Student: The target is an HMA domain-containing protein from Thermotoga, or perhaps one domain of it: MRRLNYFMLKGAKTEEDYKRVKEAIEKLDGVFKVDYEMAAEVVGVDYDDEKVSKEQIKSAVDSLGYTLII

The starting binder is an antibody Fv: VH: QVQLQQSGPRLVRPSQTLSLTCAISGDSIDKQAYEWSWIRQSPSRGLEWLGRTFYFNRWLNDYAVSVKSRITVNPDTSRNQFTLQLNSVTPEDTALYYCARYPSPLNFSDEDKDHYWGQGTLVTVSS VL: QSALTQPASVSGSPGQSITISCTGTSSNIGAYDDVNWYQQHPDKAPKVLLYEVSKRQSGVSSRFSGSKSGNTASLTISGLQAEDQADYHCSSKASSRQRVFGGGTKLTVL

A model of the two together, with the target as the first chain:
């Protein structure tokens, strides 16, 4: 099933941080689109929840040293 | 149809505040899919983005570095409009001012990413 | 000066294709896929042609196409027509949540 979720992102301060997060999520199989809005401190992810879970998305982000709130 | 209708004074004296209003019809200002911007155009500087306001769980703003100390963009949801206030104007602020709707970066819909611009308001700053 | 560099003028004949360049830096065009192109006829407001580098605004002819490579975005107009004579502007998202514009290009159709 296709989902679009917005996740708060903690620990990211610069645009380079957000770009690292976007790129890490985009590598996951089942992710269609990722983008971010730094002013709101959120990352939007459009994905197939039968191929990738919110927990896998969070794991990819947290392994970079940030915290994605699911 | 989405339309952005501008209004406001066309002559402002130096050191005063420039105030413009952009009224929106055919859409709602508090939709999270969109942001609402002010842009100006002058012969000497061309097009300049001034700032935006948008709603994501709360109202948020970003302003151009060049005017950040003087600018305020305010939404008014009850009237479905947003305003520009630019303080302490000089003749260098003389320009044609536009309001615009831009899609949010988090708007993944391809069917509703159309941009809309207001008709423009020429504001002269002169003593 | 403008944050994005465009040629001051470009010309072409009816039926031909022309390309207008828009060159920025790694902090704007190079960093984001958020380039807009605008057409502006004399005494008119700018009209959005393209957004997100290559996506067309509703009602815009497929004769208008866009691309980017590195720090340079390009607008291509194929099958040039007399009504295409106008000023063309580019804009891009830039770092620190800014948006920047090019200086504009006057297109003449001969």
């Amino acid at each position: 099933m296709r989902r679009l979720n917005y996740f708060m992102l903690k620990g990211a301060k610069t645009e380079e941080d957000y770009k690292r997060v976007k790129e890490a999520i985009e590598k996951l199989d089942g992710v269609f689109k990722v983008d971010y809005e730094m002013a709101a401190e959120v990352v939007g992810v459009d994905y197939d929840d039968e191929k990738v879970s919110k927990e896998q998305i969070k794991s990819a982000v947290d392994s970079l040293g940030y915290t994605l709130i699911i | 149809q989405v339309q952005l209708q501008q209004s406001g004074p066309r002559l402002v004296r130096p050191s005063q505040t420039l105030s413009l209003t952009c009224a929106i019809s055919g859409d709602s200002i508090d939709k999270q899919a969109y942001e609402w911007s002010w842009i100006r155009q002058s012969p000497s500087r061309g097009l300049e983005w001034l700032g935006r306001t948008f709603y994501f769980n709360r109202w948020l703003n970003d302003y151009a570095v060049s005017v950040k100390s003087r600018i305020t963009v305010n939404p008014d949801t009850s009237r479905n409009q947003f305003t520009l206030q630019l303080n302490s104007v000089t003749p260098e602020d003389t320009a044609l001012y536009y309001c615009a709707r831009y899609p949010s970066p988090l708007n993944f819909s391809d069917e509703d990413k159309d941009h809309y611009w207001g008709q423009g308001t020429l504001v002269t700053v002169s003593s | 000066q403008s944050a994005l560099t465009q040629p001051a003028s470009v010309s072409g004949s009816p039926g031909q294709s022309i390309t207008i360049s828009c060159t920025g830096t790694s902090s704007n065009i190079g960093a984001y896929d958020d380039v807009n192109w605008y057409q502006q006829h004399p005494d008119k407001a700018p009209k959005v042609l393209l957004y997100e580098v290559s996506k067309r605004q509703s009602g815009v002819s497929s004769r208008f196409s866009g691309s980017k490579s590195g720090n340079t975005a390009s607008l291509t107009i194929s099958g040039l027509q007399a009504e295409d004579q106008a000023d063309y502007h580019c804009s891009s998202k830039a770092s620190s949540r800014q948006r920047v514009f090019g200086g504009g290009t006057k297109l003449t159709v001969l």

What is the site like?

Tutor: Numbering each chain sequentially, the target's strands present Leu4, Tyr6, Val42 and the acidic Asp35 and Glu37, while its helices add Glu15, Ala39 and Ala40. All structures and outcomes here are computed, not measured.

Student: Is heavy-chain R58W with L106K an upgrade over the starting design?

Tutor: No, it's a large predicted downgrade. Heavy-chain Arg58 only grazes target Ala39, but heavy-chain Leu106 rests against target Tyr6 and Asp35 through Glu37. Lysine may fit poorly there, though the variant cannot be placed reliably.

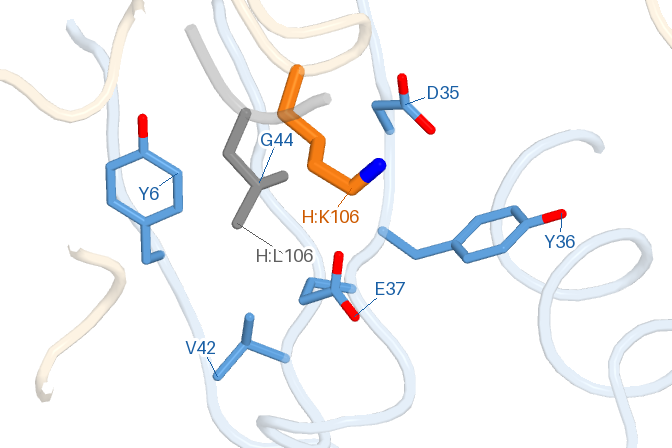
Heavy-chain L106K, old side chain gray and new orange, with target residues including Tyr6 and Glu37 in blue. In every panel, a dashed line is a polar contact in that particular model; some don't hold up in repeat predictions, and the text doesn't count them.

Student: How do heavy-chain F108N and light-chain S95R affect the bound state?

Tutor: It is predicted to be greatly destabilised, with no dependable pose. Heavy-chain Phe108 covers target Leu4, Lys33 through Asp35 and Gly44 through Asp46, a patch probably too broad for small, polar asparagine. Light-chain Ser95 has no steady contact to lose.

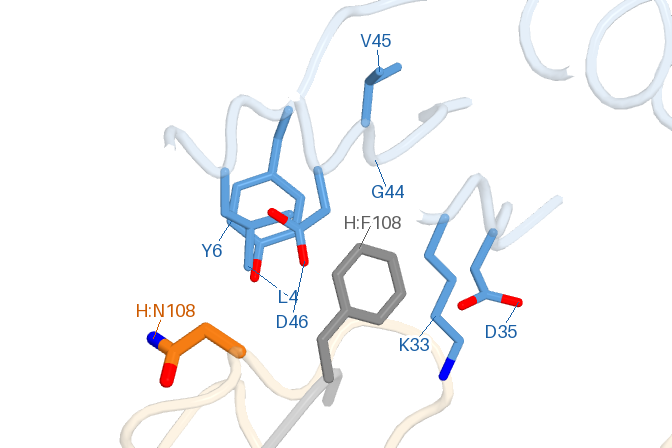
Heavy-chain F108N beside target Leu4, Lys33 and Val45.

Student: True or false: heavy-chain F54S with P105A strengthens binding.

Tutor: False; predicted binding weakens. The phenylalanine's packing against target Glu37 and Ala39 disappears, as does the proline's faint contact. The binder shifts, and heavy-chain Arg52 loses its salt bridge to target Glu37.

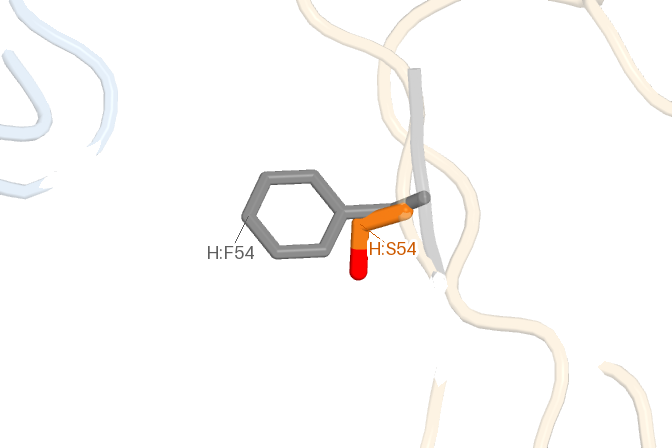
Heavy-chain F54S, with the old binder laid onto the new pose and no target residue close enough to draw.

Student: Is binding lower or higher after heavy-chain R58G and D110S with light-chain S96D?

Tutor: Much lower, in the prediction. Only the arginine's glancing touch on target Ala39 goes, so the contacts don't explain the drop.

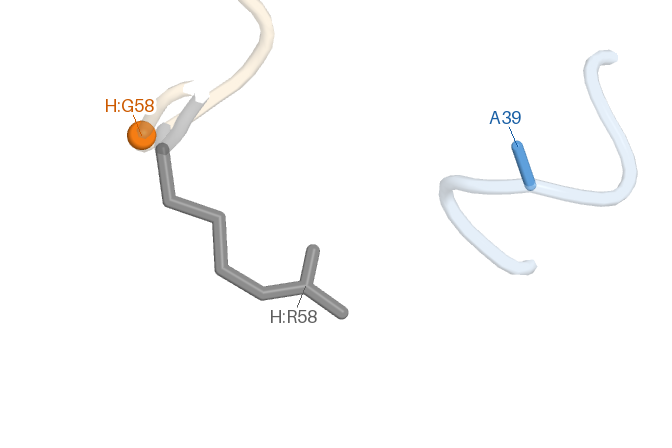
Heavy-chain R58G beside target Ala39.

Student: Is heavy-chain F108N with light-chain R97M an upgrade?

Tutor: No, it's a steep computed downgrade, and the pose is uncertain. The broadly packed ring is again removed, this time along with light-chain Arg97, which lies against target Ala39.

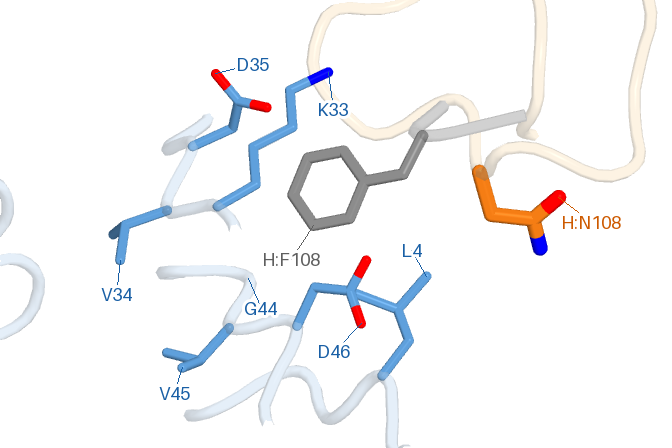
Heavy-chain F108N beside target Leu4, Val34 and Val45.

Student: What do heavy-chain R58T and F108Y with light-chain R97Q do to the bound state?

Tutor: They strongly destabilise it in the model. The tyrosine hydrogen-bonds to the backbone of target Asp35 and Gly44 but loses target Val34 and Val45, suggesting that a hydroxyl disturbs the ring's seating. Both arginine replacements also give up target Ala39.

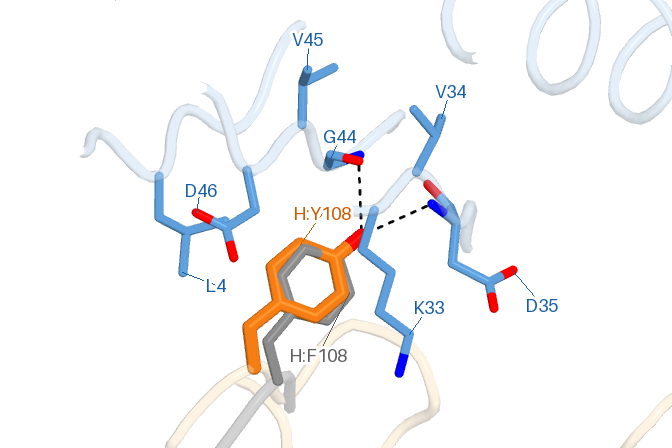
Heavy-chain F108Y beside target Val34, Asp35, Gly44 and Val45.

Student: True or false: light-chain K93R with S96N strengthens binding.

Tutor: True, predicted binding improves, making this the incumbent. Where lysine merely brushes target Glu15, light-chain Arg93 forms a salt bridge with target Asp35 and a hydrogen bond to the target's Tyr36 backbone, as its branched, charged tip allows. Light-chain Asn96 adds a backbone hydrogen bond to target Glu15, so either mutation may contribute.

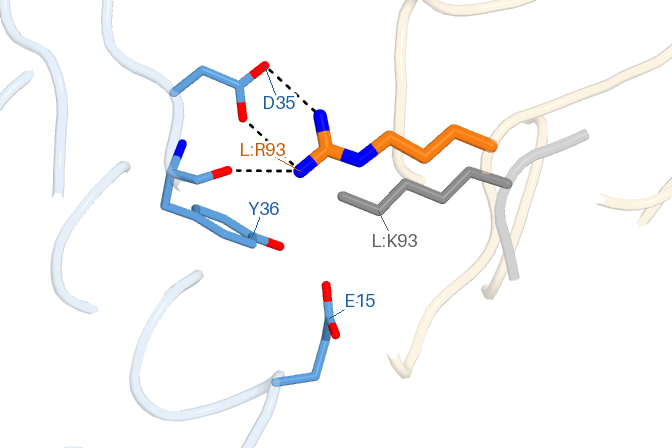
Light-chain K93R beside target Glu15, Asp35 and Tyr36.

Student: Is binding lower or higher after heavy-chain F54W with light-chain S95A and R97S?

Tutor: Neither; it is predicted to be essentially the same, so the incumbent stays. Tryptophan keeps a ring on target Glu37, and alanine still meets target Glu15. Serine gives up the arginine's packing on target Met38 and Ala39, perhaps offset by a new hydrogen bond from heavy-chain Arg58.

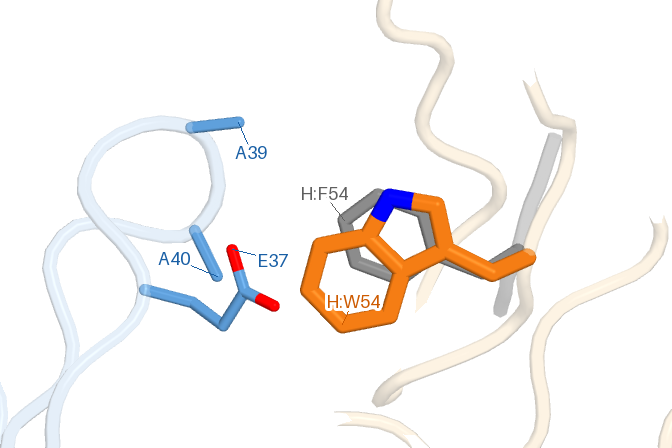
Heavy-chain F54W beside target Glu37, Ala39 and Ala40.

Student: Is heavy-chain K113S with light-chain Y32G and R97S an upgrade over the incumbent?

Tutor: No, it's a predicted downgrade. Removing the lysine eases a like-charge encounter with target Lys33, but glycine loses the tyrosine's hydrogen bonds to target Glu15 and Tyr36, and the arginine's packing goes too. Those losses may outweigh the relief.

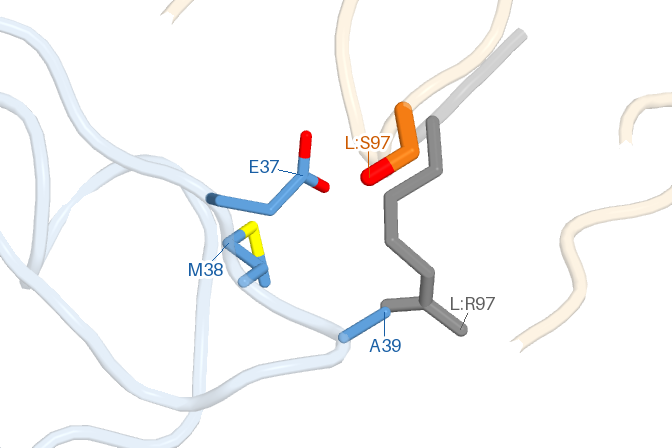
Light-chain R97S beside target Glu37, Met38 and Ala39.

Student: How would you characterise the bound state after heavy-chain L106R and light-chain R97M?

Tutor: Heavily destabilised, as modelled. The new arginine gains a salt bridge to target Glu37 but loses leucine's packing on target Asp35 and Tyr36, while methionine settles against target Tyr36 and Glu37. Fit may matter more than complementary charge here.

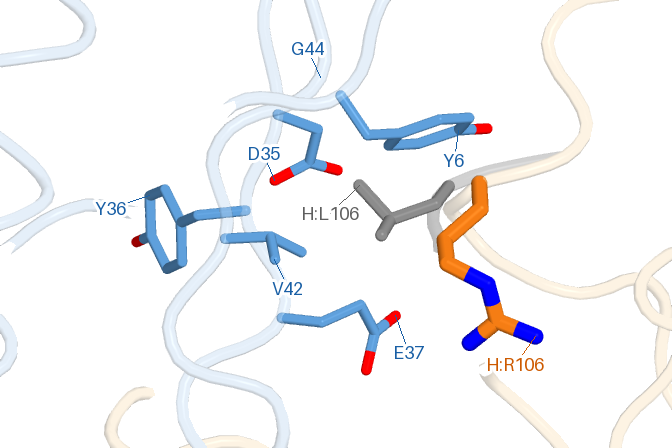
Heavy-chain L106R beside target Tyr6, Asp35, Tyr36 and Glu37.

Student: True or false: heavy-chain R52Y, F54Y and F56L together strengthen binding.

Tutor: False; computed binding gets far weaker. The arginine's salt bridge to target Glu37 vanishes, heavy-chain Tyr54 only skims that residue, and the pose shifts. Leucine keeps the old ring's target partners, Tyr6, Ala40 and Val42.

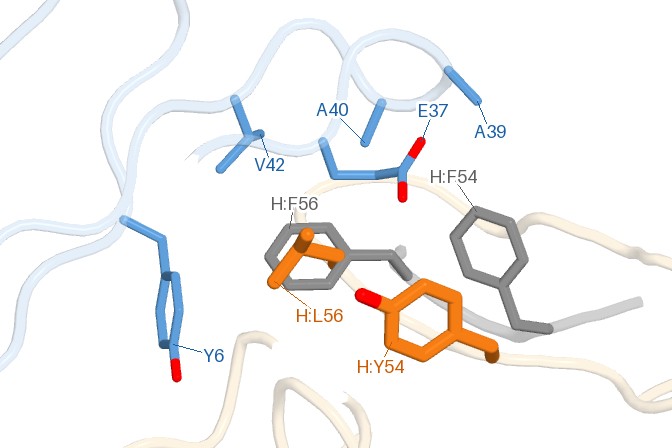
Heavy-chain F56L and F54Y beside target Tyr6, Glu37 and Val42.

Student: Is binding lower or higher after heavy-chain F56L with light-chain R93H and S95G?

Tutor: Far lower by prediction, with no trustworthy pose. The variant removes a ring from target Tyr6, the arginine paired with target Asp35 and a serine touching target Glu15. Their separate costs are unknown.

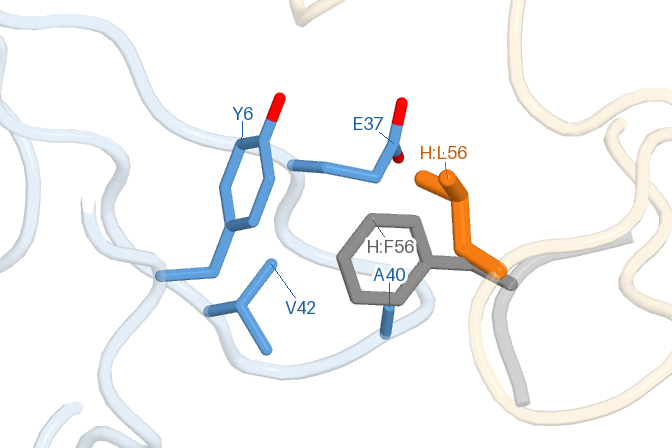
Heavy-chain F56L, laid onto the earlier design's pose, beside target Tyr6, Ala40 and Val42.

Student: Is heavy-chain F56M with light-chain R93L an upgrade?

Tutor: No, it's a major predicted downgrade, in a different pose. Methionine still reaches target Tyr6 and Val42, but leucine cannot form the salt bridge to target Asp35 and ends up against target Leu4.

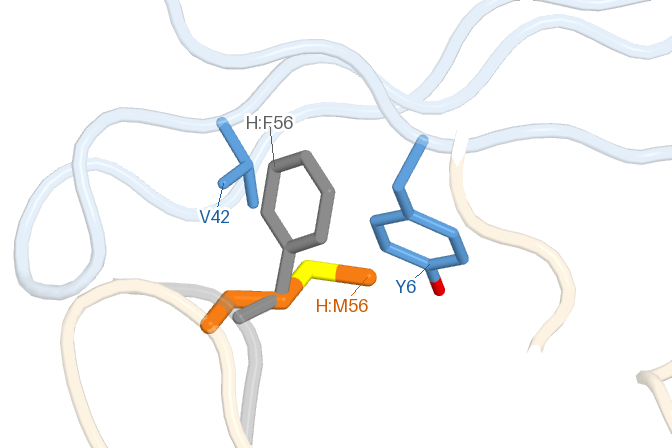
Heavy-chain F56M beside target Tyr6 and Val42, with the old binder laid onto the new pose.

Student: How do heavy-chain F54Y and L60V affect the bound state?

Tutor: It is sharply destabilised in the model. Tyrosine gains a hydrogen bond to target Glu37 but leaves target Ala39, and the shorter valine loses target Ala40. Added polar bonds seem not to repay the lost cover on these alanines.

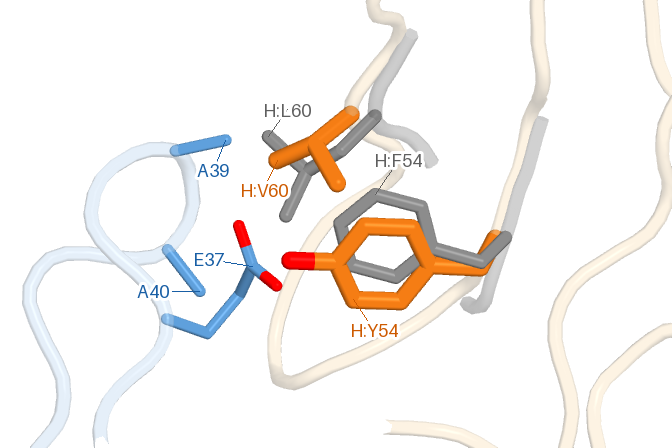
Heavy-chain F54Y and L60V beside target Glu37, Ala39 and Ala40.

Student: True or false: heavy-chain L106F with light-chain R97S strengthens binding.

Tutor: False; predicted binding is much weaker. Phenylalanine keeps leucine's contacts and adds target Val42 and Gly44, while serine lets go of target Met38 and Ala39. Since light-chain R97S also appears in a neutral variant, crowding by the ring is plausible, though the contacts don't show it.

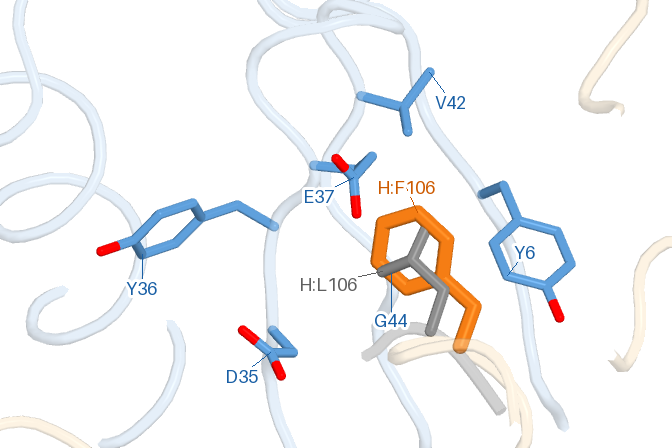
Heavy-chain L106F beside target Tyr6, Val42 and Gly44.

Student: Is binding lower or higher after heavy-chain P105Y with light-chain R97S?

Tutor: Higher, as predicted, and this becomes the incumbent. Tyrosine lies against target Glu37, which proline hardly reaches. That may outweigh the packing lost with light-chain Arg97 and the hydrogen bond that light-chain Arg93 no longer makes to target Tyr36.

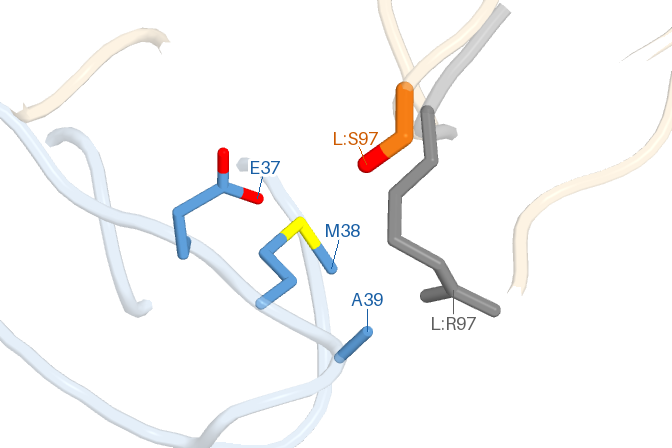
Light-chain R97S beside target Glu37, Met38 and Ala39.

Student: Is heavy-chain K31N with light-chain A31G an upgrade over that incumbent?

Tutor: No, it's a computed downgrade. Heavy-chain position 31 has no steady contact either way, and glycine loses only a faint touch on target Lys19. The cause may be indirect, since heavy-chain Tyr105 comes off target Glu37 and light-chain Ser95 off target Glu15.

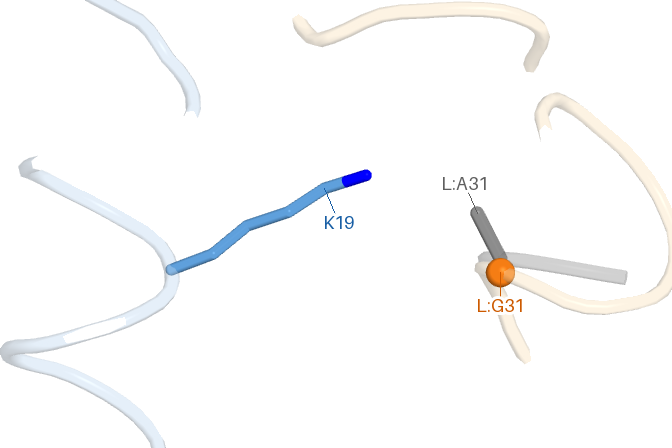
Light-chain A31G beside target Lys19.

Student: How do heavy-chain K31N and E35T with light-chain Y32F affect the bound state?

Tutor: It is predicted to be stabilised, and all three are kept. Threonine removes a negative charge near target Glu37, plausibly easing repulsion, and heavy-chain Ser104 now hydrogen-bonds to that glutamate. Phenylalanine gives up the tyrosine's hydrogen bond to target Glu15, and asparagine makes no steady contact. No mutation can be credited alone.

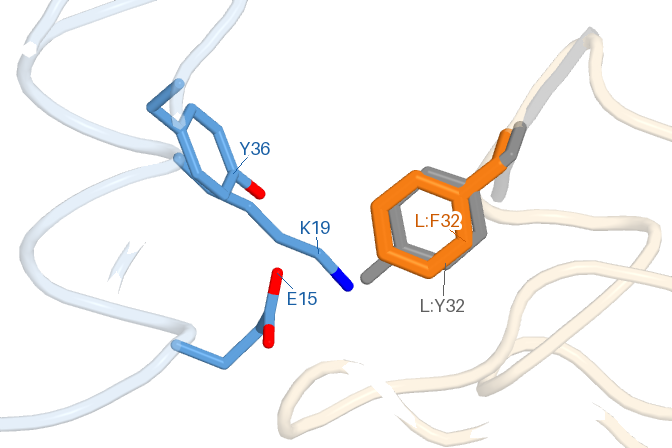
Light-chain Y32F beside target Glu15, Lys19 and Tyr36.

Student: Which design is best overall?

Tutor: The one carrying heavy-chain K31N, E35T and P105Y with light-chain Y32F, K93R, S96N and R97S. Its interface is confidently modelled, and it is predicted to bind far better than the start: VH: QVQLQQSGPRLVRPSQTLSLTCAISGDSIDNQAYTWSWIRQSPSRGLEWLGRTFYFNRWLNDYAVSVKSRITVNPDTSRNQFTLQLNSVTPEDTALYYCARYPSYLNFSDEDKDHYWGQGTLVTVSS VL: QSALTQPASVSGSPGQSITISCTGTSSNIGAFDDVNWYQQHPDKAPKVLLYEVSKRQSGVSSRFSGSKSGNTASLTISGLQAEDQADYHCSSRASNSQRVFGGGTKLTVL

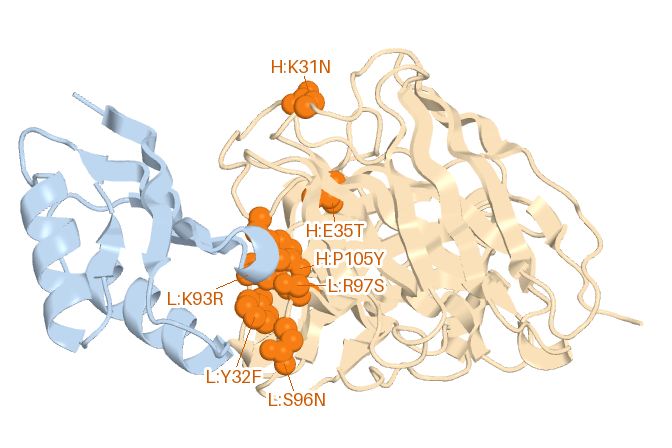
The final complex, target pale blue and binder pale orange, with side chains that differ from the start as orange spheres.

Student: What does this target want from a binder?

Tutor: The predictions favor a hydrophobic centre, with heavy-chain Phe108 spread across the strands and heavy-chain Leu106 against target Tyr6. Alongside, heavy-chain Phe54, Phe56 and Leu60 cover target Ala39, Ala40 and Val42; tryptophan appears tolerable at heavy-chain position 54.

They also favor partners for the target's acids. Light-chain Arg93 pairs with target Asp35, and the light-chain Asn96 backbone meets target Glu15. Target Glu37 takes a salt bridge from heavy-chain Arg52 and packing from heavy-chain Tyr105, with a neutral neighbour at heavy-chain position 35.

Because mutations come in groups, the cautions are inferences: avoid charge or extra bulk at heavy-chain 106, polar groups at heavy-chain 54 and 108, and losing either salt-bridging arginine.